User: The target is thymidylate synthase: MTDPFNQTLTFEELLAHVVNNGEVRTDRTGTGTLSVFAPPPLSFSLEDGRVPLITSKRVPWKMATAEFLWMLTGSTNVNHLRQWSPAMAGLWDSWANKDGDIGPTYGAQYRDAGGSLLTQQLNAVPGLAVVPPSNPTGVDQVREVVSRLLSGADTRRALISLWSVAELRDMAIEPCMVLFQFSLRGPAYDQLHLHVYQRSADMMLGVPFDLYQAGLLAHLVARELSLVTGRDIQARRMVWSAGDVHVYANQLEAAREQLGQSYGAEPMRARVVIDGFRGLRLLDSSLEPGHISVIDYNPAPAIDAGKPAV

The starting minibinder is: MSDIEILEEILEAIDDGADLADAVDIFFDAREDDESDIDDYVEVFAMFARQHGDLDDIRAFVQELIDFEEEN

Computed backbone of the complex, before any changes:
Amino acid sequence: MTDPFNQTLTFEELLAHVVNNGEVRTDRTGTGTLSVFAPPPLSFSLEDGRVPLITSKRVPWKMATAEFLWMLTGSTNVNHLRQWSPAMAGLWDSWANKDGDIGPTYGAQYRDAGGSLLTQQLNAVPGLAVVPPSNPTGVDQVREVVSRLLSGADTRRALISLWSVAELRDMAIEPCMVLFQFSLRGPAYDQLHLHVYQRSADMMLGVPFDLYQAGLLAHLVARELSLVTGRDIQARRMVWSAGDVHVYANQLEAAREQLGQSYGAEPMRARVVIDGFRGLRLLDSSLEPGHISVIDYNPAPAIDAGKPAV
Amino acid sequence: MSDIEILEEILEAIDDGADLADAVDIFFDAREDDESDIDDYVEVFAMFARQHGDLDDIRAFVQELIDFEEEN
Repeated sequence: MTDPFNQTLTFEELLAHVVNNGEVRTDRTGTGTLSVFAPPPLSFSLEDGRVPLITSKRVPWKMATAEFLWMLTGSTNVNHLRQWSPAMAGLWDSWANKDGDIGPTYGAQYRDAGGSLLTQQLNAVPGLAVVPPSNPTGVDQVREVVSRLLSGADTRRALISLWSVAELRDMAIEPCMVLFQFSLRGPAYDQLHLHVYQRSADMMLGVPFDLYQAGLLAHLVARELSLVTGRDIQARRMVWSAGDVHVYANQLEAAREQLGQSYGAEPMRARVVIDGFRGLRLLDSSLEPGHISVIDYNPAPAIDAGKPAV
Repeated sequence: MSDIEILEEILEAIDDGADLADAVDIFFDAREDDESDIDDYVEVFAMFARQHGDLDDIRAFVQELIDFEEEN
């Protein structure tokens, strides 16, 4: 019996299914998509540092790392990201206000969940001192997940939820990644599993980043648990589930080009390597992009997914 | 060509009147077959160019990348 976690559905098989069998849908802006709702999940081994980094095209994992570490600092200011990756900050600029802030999305939900609303409530009380923006008032969900896994290895409550219902209208963009659930598995509770739910999955421009970043998070959490306990706790498996999985109509030629490249692409073998210095910790934001690298990544060439259909 | 030299060629083309499609084509034509840092910019540049569409914004973006590469 082969490993029951080895699913036959690959990213490229899902991409092909969306392209060939997707339902035509028009979103609020009039941009058409081919879409599949709630497809079978994707499953990835994280063993030996493996990370979900597809090979059917080049994924810019350095920039994806910088973006994700920026979010893990709790920052919602694109100018902090710009110091690490001006390219990624440029993509966020259209959602930022004049001060560079994108509202209480992603970073705020990782490290200060509900804090923007709680701060508003506190500052609305007459006669009380104003809580300054530098003083977080919400929940550090990353710290909470680590804490729950440490205090009860069999917990079913190690979750990060990015869908803060009360704060959605204050966000410049509502998060596509919604839930991360962690579980310690195996007889010794030393195999970290991650299940990720994504409500909206742009197969061409979003999911390649999202898969890598979720896999990286699992490795960072496992490393933090190992550092705290002195045990060898390793990321083992990631399962990715999604609601609306789609390809934009103007990206169909690029999608077919990527599927064509996949026939000759090497298997996914990429592994993440995190700097060995024990002072670099997940929860104090001391990890910077230069501390994280990827080895054994040999993808097919990058594709211009934004190329106009002519 | 180095990453900076490729970025400078794109900047020069914009200054010489290249449109968006030409600027994107220079980037893709200049990339190497081997793994390189310029290949990391390829998809992100294309996403930025399509998102903004204004050559002044694209020029400023490319200049910022050059400044970053010179410092790092």

Advisor: All structures and binding outcomes here are computed predictions, not experimental measurements.

User: What does p.Tyr41Phe/p.Glu43Phe do in the binder's helix 3?

Advisor: It is predicted to diminish binding sharply. Binder Tyr41 originally rests against target Met63 and Ala87, while Glu43 forms a salt bridge with target Lys57 and touches Leu205. The edits remove a hydroxyl and a charge, and either loss may matter. The variant has no reliable placement, so its contacts are unknown.

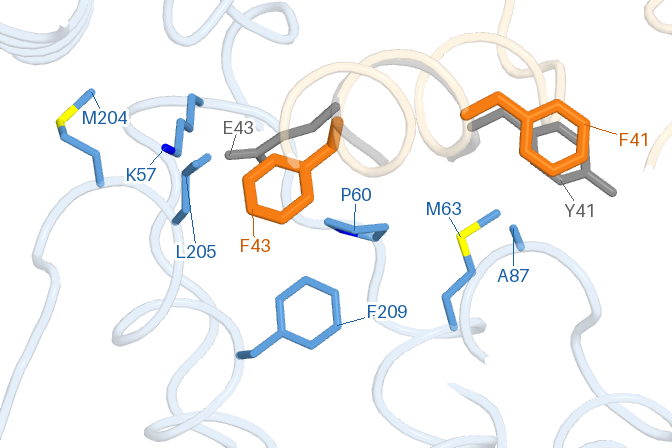
Binder edits p.Tyr41Phe/p.Glu43Phe, with old side chains gray, new ones orange and target residues, including Lys57, Met63 and Ala87, blue. Dashes in these pictures mark polar contacts in a single prediction; some don't hold up in repeat predictions, and the text doesn't count them.

User: How about p.Val24Asp/p.Phe28Glu/p.Val44Ala, in helices 2 and 3?

Advisor: Predicted binding diminishes greatly. Binder Phe28 contacts target Asp304, which Val24 grazes, so acids here could be repelled. Alanine would also fill less of the space binder Val44 occupies against target Met63, Ala87 and Leu91. No dependable pose emerges to support either explanation.

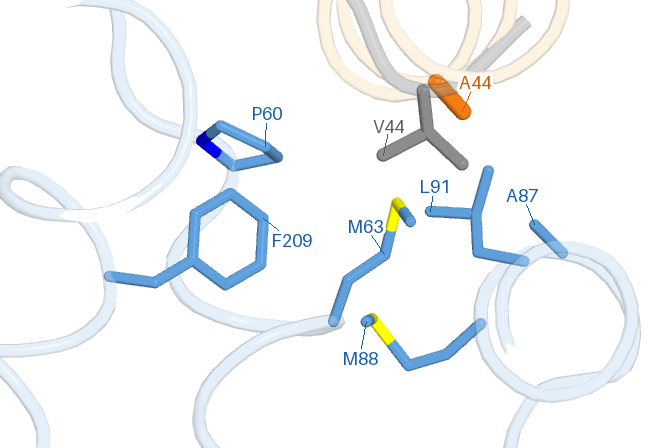
Binder edit p.Val44Ala among target Met63, Ala87 and Leu91.

User: And p.Glu35Arg/p.Glu64Lys/p.Phe68Tyr?

Advisor: This round is predicted to diminish binding severely, leaving the docking uncertain. Binder loop residue Glu35 has no stable contact. In helix 4, Glu64 pairs with target Arg82, which lysine would probably repel, and binder Phe68 lies against target Trp84 and Pro86, where an added hydroxyl may fit poorly.

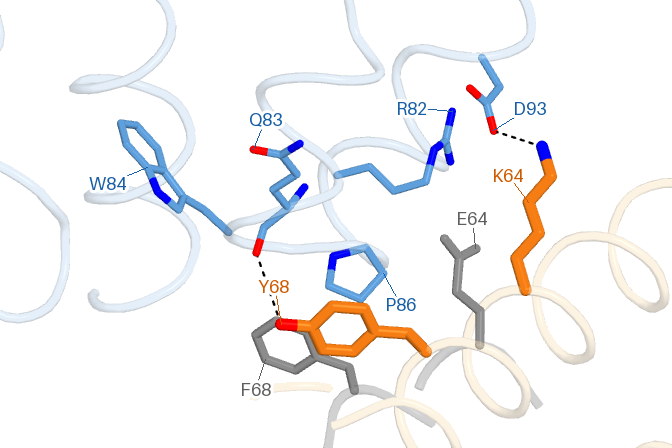
Binder edits p.Glu64Lys/p.Phe68Tyr beside target Arg82, Trp84 and Pro86.

User: What happens with p.Met47Trp/p.Phe68Leu?

Advisor: Binding is predicted to diminish steeply, with no trustworthy pose. Flexible Met47, in the binder's helix 3, fits against target Leu91 and Leu205, where rigid tryptophan may be too bulky. Leucine at binder position 68 also gives up the aromatic ring beside target Trp84.

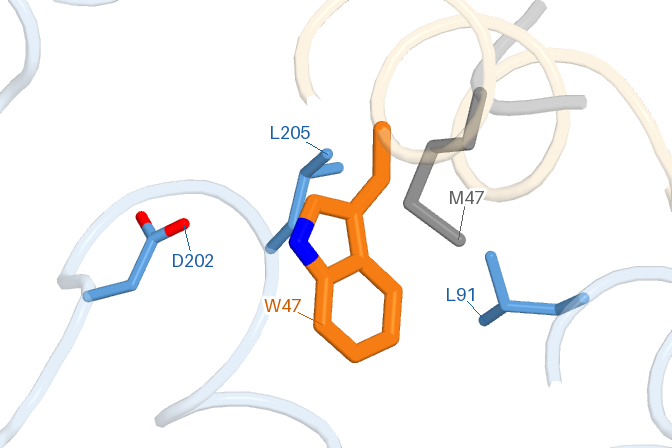
Binder edit p.Met47Trp near target Leu91 and Leu205.

User: What about reversing charges with p.Glu43Arg/p.Glu64Lys?

Advisor: The pair is predicted to diminish binding strongly. The binder's glutamates pair with target Lys57 and Arg82, respectively, so positive replacements plausibly turn attraction into repulsion. The new side chains cannot be placed reliably.

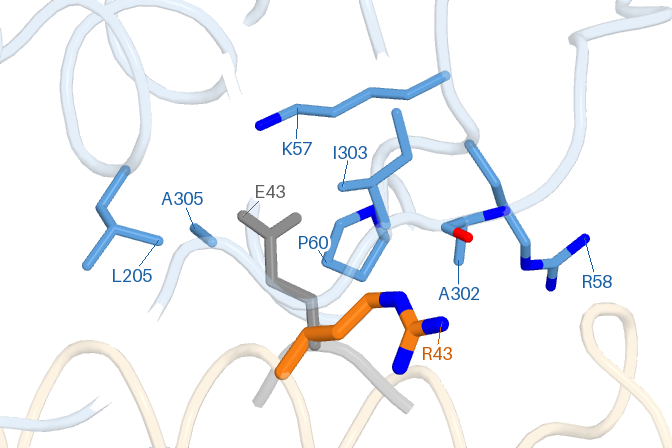
Binder edit p.Glu43Arg near target Lys57 and Arg58.

User: How does p.Asp40Val/p.Ala46Tyr/p.Leu65Glu fare?

Advisor: Modelled binding diminishes greatly, and the pose is unresolved. Valine cannot keep binder Asp40's salt bridge to target Arg58. Tyrosine adds bulk where binder Ala46 skims target Asp304, and glutamate brings charge where binder Leu65 meets nonpolar target Pro86 and Ala87. Any of these could be responsible.

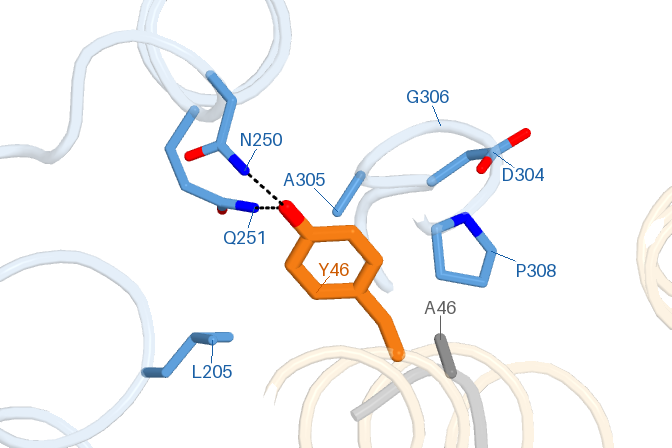
Binder edit p.Ala46Tyr with target Leu205, Asp304 and Gly306.

User: What comes of p.Gln51Tyr/p.Phe68Val?

Advisor: These edits are predicted to diminish binding drastically, without a credible docking. Gln51, in the binder's helix 3, hydrogen-bonds to target Ser94 and the Leu91 backbone, a geometry tyrosine may not reproduce. Valine probably covers target Trp84 and Pro86 less well than binder Phe68.

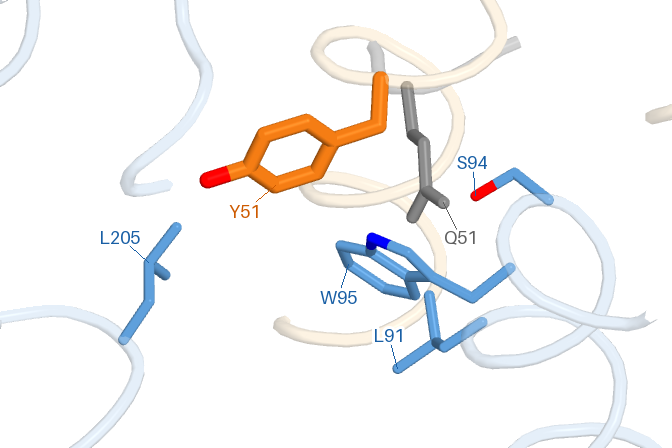
Binder edit p.Gln51Tyr, overlaid on the earlier pose, near target Leu91, Ser94 and Trp95.

User: And p.Arg31Gln/p.Phe61Tyr?

Advisor: This pair is predicted to boost binding and replaces the starting design as the template for further edits. In a binder loop, Gln31 keeps arginine's hydrogen bond to the target's Ala302 backbone. In helix 4, Tyr61 preserves the ring's contacts with target Ala87 and Gly90 and adds a hydrogen bond to the Ala87 backbone. That bond may help, though neither edit is tested alone. Elsewhere, binder Phe28 gains contact with target Ala302, binder Val44 reaches target Pro60, and binder Asp39 forms a salt bridge with target Arg58.

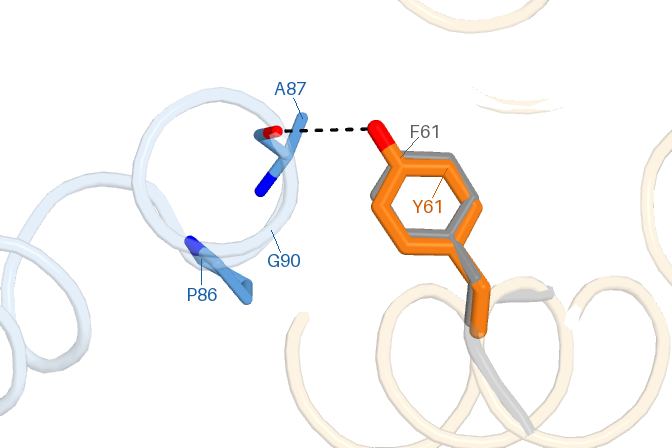
Binder edit p.Phe61Tyr beside target Pro86, Ala87 and Gly90.

User: What does p.Glu43Phe/p.Gln51Val do to this template?

Advisor: It is predicted to diminish binding sharply. The binder gives up the groups that pair with target Lys57 and hydrogen-bond to target Ser94. Hydrophobic replacements may suit these polar partners poorly, but no reliable pose shows where they go.

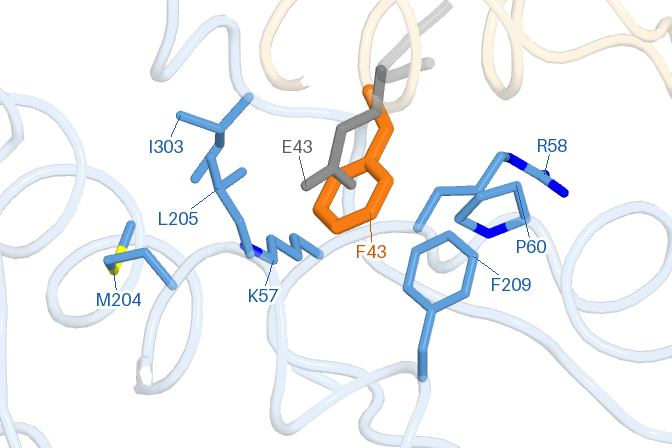
Binder edit p.Glu43Phe near target Lys57, Pro60 and Leu205.

User: How about p.Gln31Leu/p.Phe68Ile?

Advisor: Expected binding diminishes severely, and the placement becomes uncertain. Leucine's side chain cannot hydrogen-bond to the target's Ala302 backbone, binder Gln31's partner. Branched isoleucine lacks the flat face binder Phe68 offers target Trp84 and Pro86. Both changes may contribute.

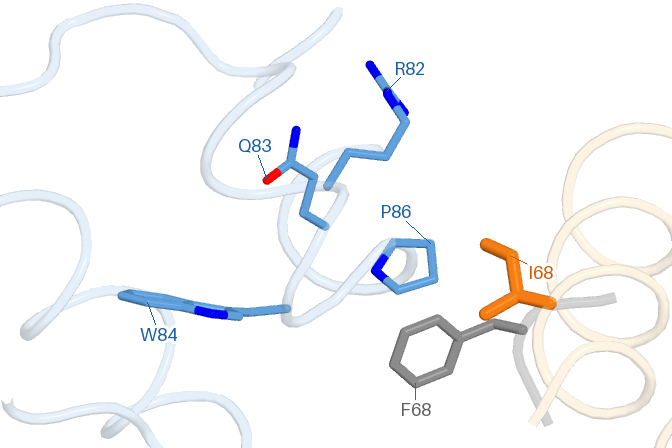
Binder edit p.Phe68Ile, overlaid on the earlier pose, beside target Trp84 and Pro86.

User: What about p.Asp39His/p.Gln51Tyr?

Advisor: Binding is predicted to diminish. Binder His39 still touches target Arg58 but loses the salt bridge. Binder Tyr51 trades the hydrogen bond with target Ser94 for contact with Pro308, and binder Phe48 parts from target Leu91. A pose survives with Tyr51 here, hinting that p.Phe68Val matters in the earlier pairing, although the templates differ.

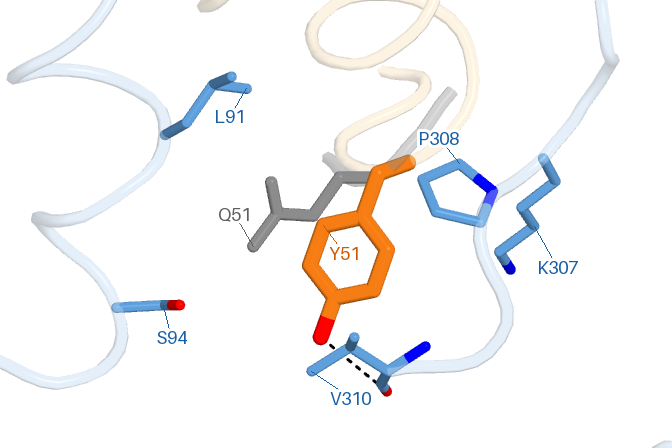
Binder edit p.Gln51Tyr with target Leu91, Ser94 and Pro308.

User: What follows from p.Glu43Thr/p.Leu55Arg/p.Leu65Asn?

Advisor: Together they are predicted to boost binding, and all enter the template. Binder Thr43 leaves target Lys57 and Leu205 to sit against Pro60, so that salt bridge is dispensable in this combination. Binder Asn65 keeps leucine's contacts with target Pro86 and Ala87 and adds a hydrogen bond to the Ala87 backbone, which suggests a neutral amide suits this spot. Arg55, in the binder's helix 4, makes no lasting contact, like the leucine it replaces. Binder Met47 gains target Phe209, while binder Val42 and Phe48 lose target Ala302 and Leu91, respectively. No single edit can take the credit.

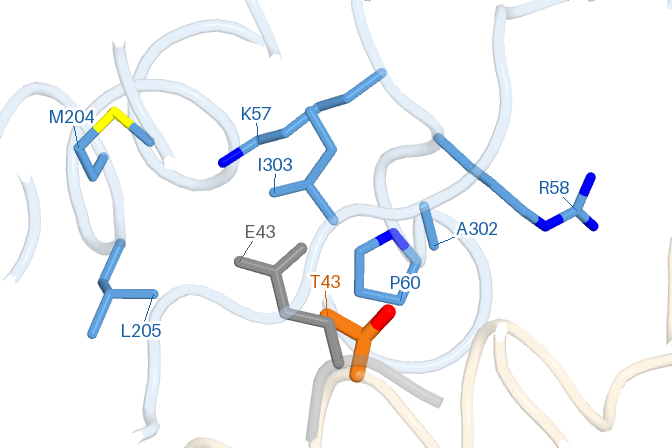
Binder edit p.Glu43Thr near target Lys57, Pro60 and Leu205.

User: And p.Val44Glu/p.Phe45Arg/p.Phe68Met?

Advisor: This round is predicted to diminish binding greatly, with no convincing pose. Binder Val44 nestles among target Pro60, Met63, Ala87, Met88 and Leu91, where burying a charge is probably costly. Arginine adds another charge where binder Phe45 brushes target Ala87, and methionine removes the ring facing target Trp84.

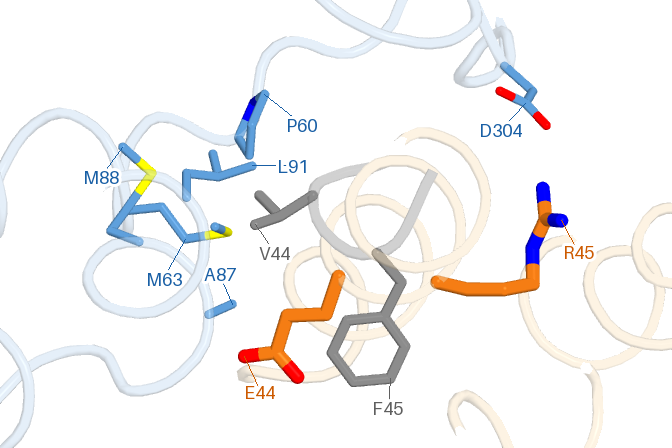
Binder edits p.Val44Glu/p.Phe45Arg with target Met63, Ala87, Met88 and Leu91.

User: How does p.Phe28Tyr/p.Asp40Phe fare?

Advisor: Computed binding diminishes steeply, and the new contacts are unresolved. Binder Asp40 pairs with target Arg58 while touching Pro60 and Met63, so phenylalanine removes a charge and may crowd the site. Binder Phe28 lies along target Ala302, Ile303 and Asp304, but the effect of its added hydroxyl cannot be separated.

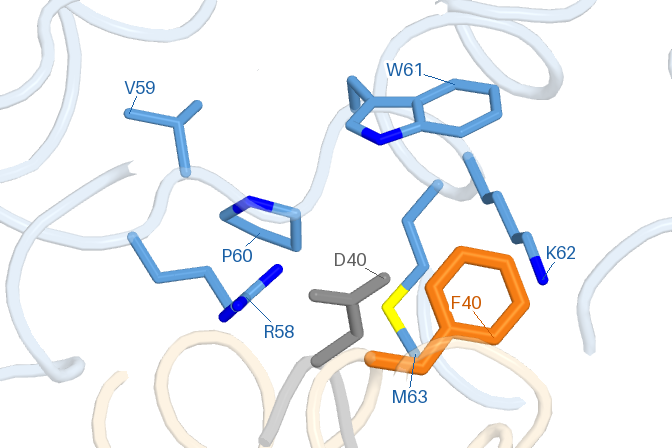
Binder edit p.Asp40Phe beside target Arg58, Pro60 and Met63.

User: What happens with p.Asp22Met/p.Phe45Met/p.Asn65Met?

Advisor: The combination is predicted to diminish binding. None of the methionines holds a stable target contact. In the template, Asp22 has none either and Phe45 only grazes the target, so the likeliest cost is losing Asn65's packing and hydrogen bond at target Pro86 and Ala87. Binder Arg50 also loses target Gly306, while binder Gln51 gains target Leu91.

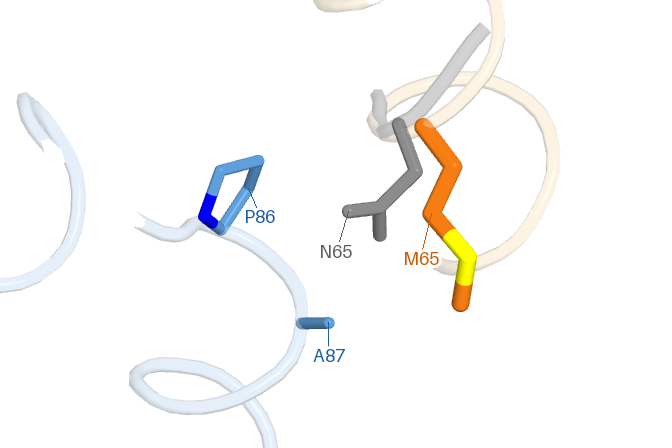
Binder edit p.Asn65Met near target Pro86 and Ala87.

User: What about p.Ala21Ser/p.Asp39Gly/p.Phe48Tyr?

Advisor: These edits are predicted to boost binding and join the template. In the binder's helix 2, Ser21 lightly brushes target Asp304 and Lys307, where alanine has no persistent contact. Binder Gly39 only skims target Arg58 and Ala302, whereas aspartate rests on Arg58. Binder Tyr48 meets target Gly90 just as phenylalanine does. These contacts do not explain the gain.

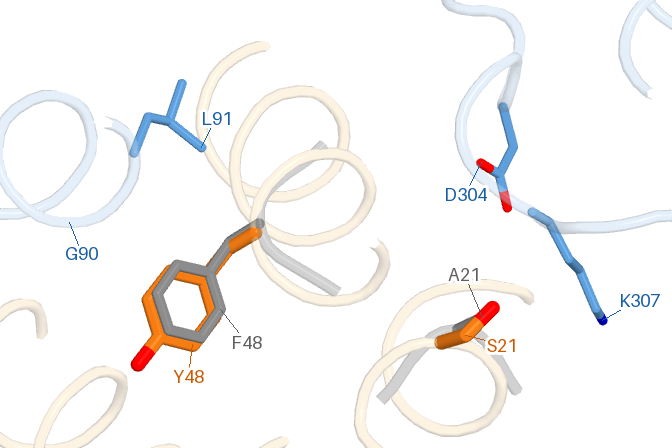
Binder edits p.Ala21Ser/p.Phe48Tyr with target Gly90, Leu91, Asp304 and Lys307.

User: Which design comes out best overall?

Advisor: The current template, combining p.Arg31Gln/p.Phe61Tyr, p.Glu43Thr/p.Leu55Arg/p.Leu65Asn and p.Ala21Ser/p.Asp39Gly/p.Phe48Tyr, is predicted to boost binding greatly over the start.

Its sequence is: MSDIEILEEILEAIDDGADLSDAVDIFFDAQEDDESDIGDYVTVFAMYARQHGDRDDIRAYVQENIDFEEEN

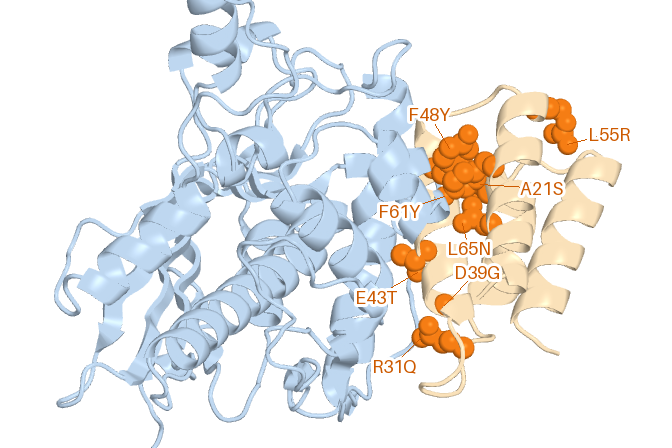
The final complex, with the target pale blue, the binder pale orange and side chains that differ from the start as orange spheres.

User: What does this target want from a binder?

Advisor: The predictions favor a hydrophobic center on helix 3, with binder Val44 against target Pro60, Met63 and Leu91, and binder Met47 against target Leu91, Leu205 and Phe209. Compact threonine appears to suit binder position 43. Aromatic rings flank this center: binder Phe28 along target Ala302 to Asp304, and binder Phe68 on target Trp84 and Pro86.

They also favor neutral hydrogen-bonding side chains, binder Tyr61 and Asn65, at the target's Ala87 backbone. Binder acids Asp22, Asp37, Asp40 and Glu64 pair with target Lys307, Lys62, Arg58 and Arg82, respectively.

The predictions argue against acids at binder positions 28, 44 and 65, large rings at 40, 43 and 47, positive charge at 43 or 64, and replacing Phe68 or Gln51. Because every round combines edits, these preferences remain inferences.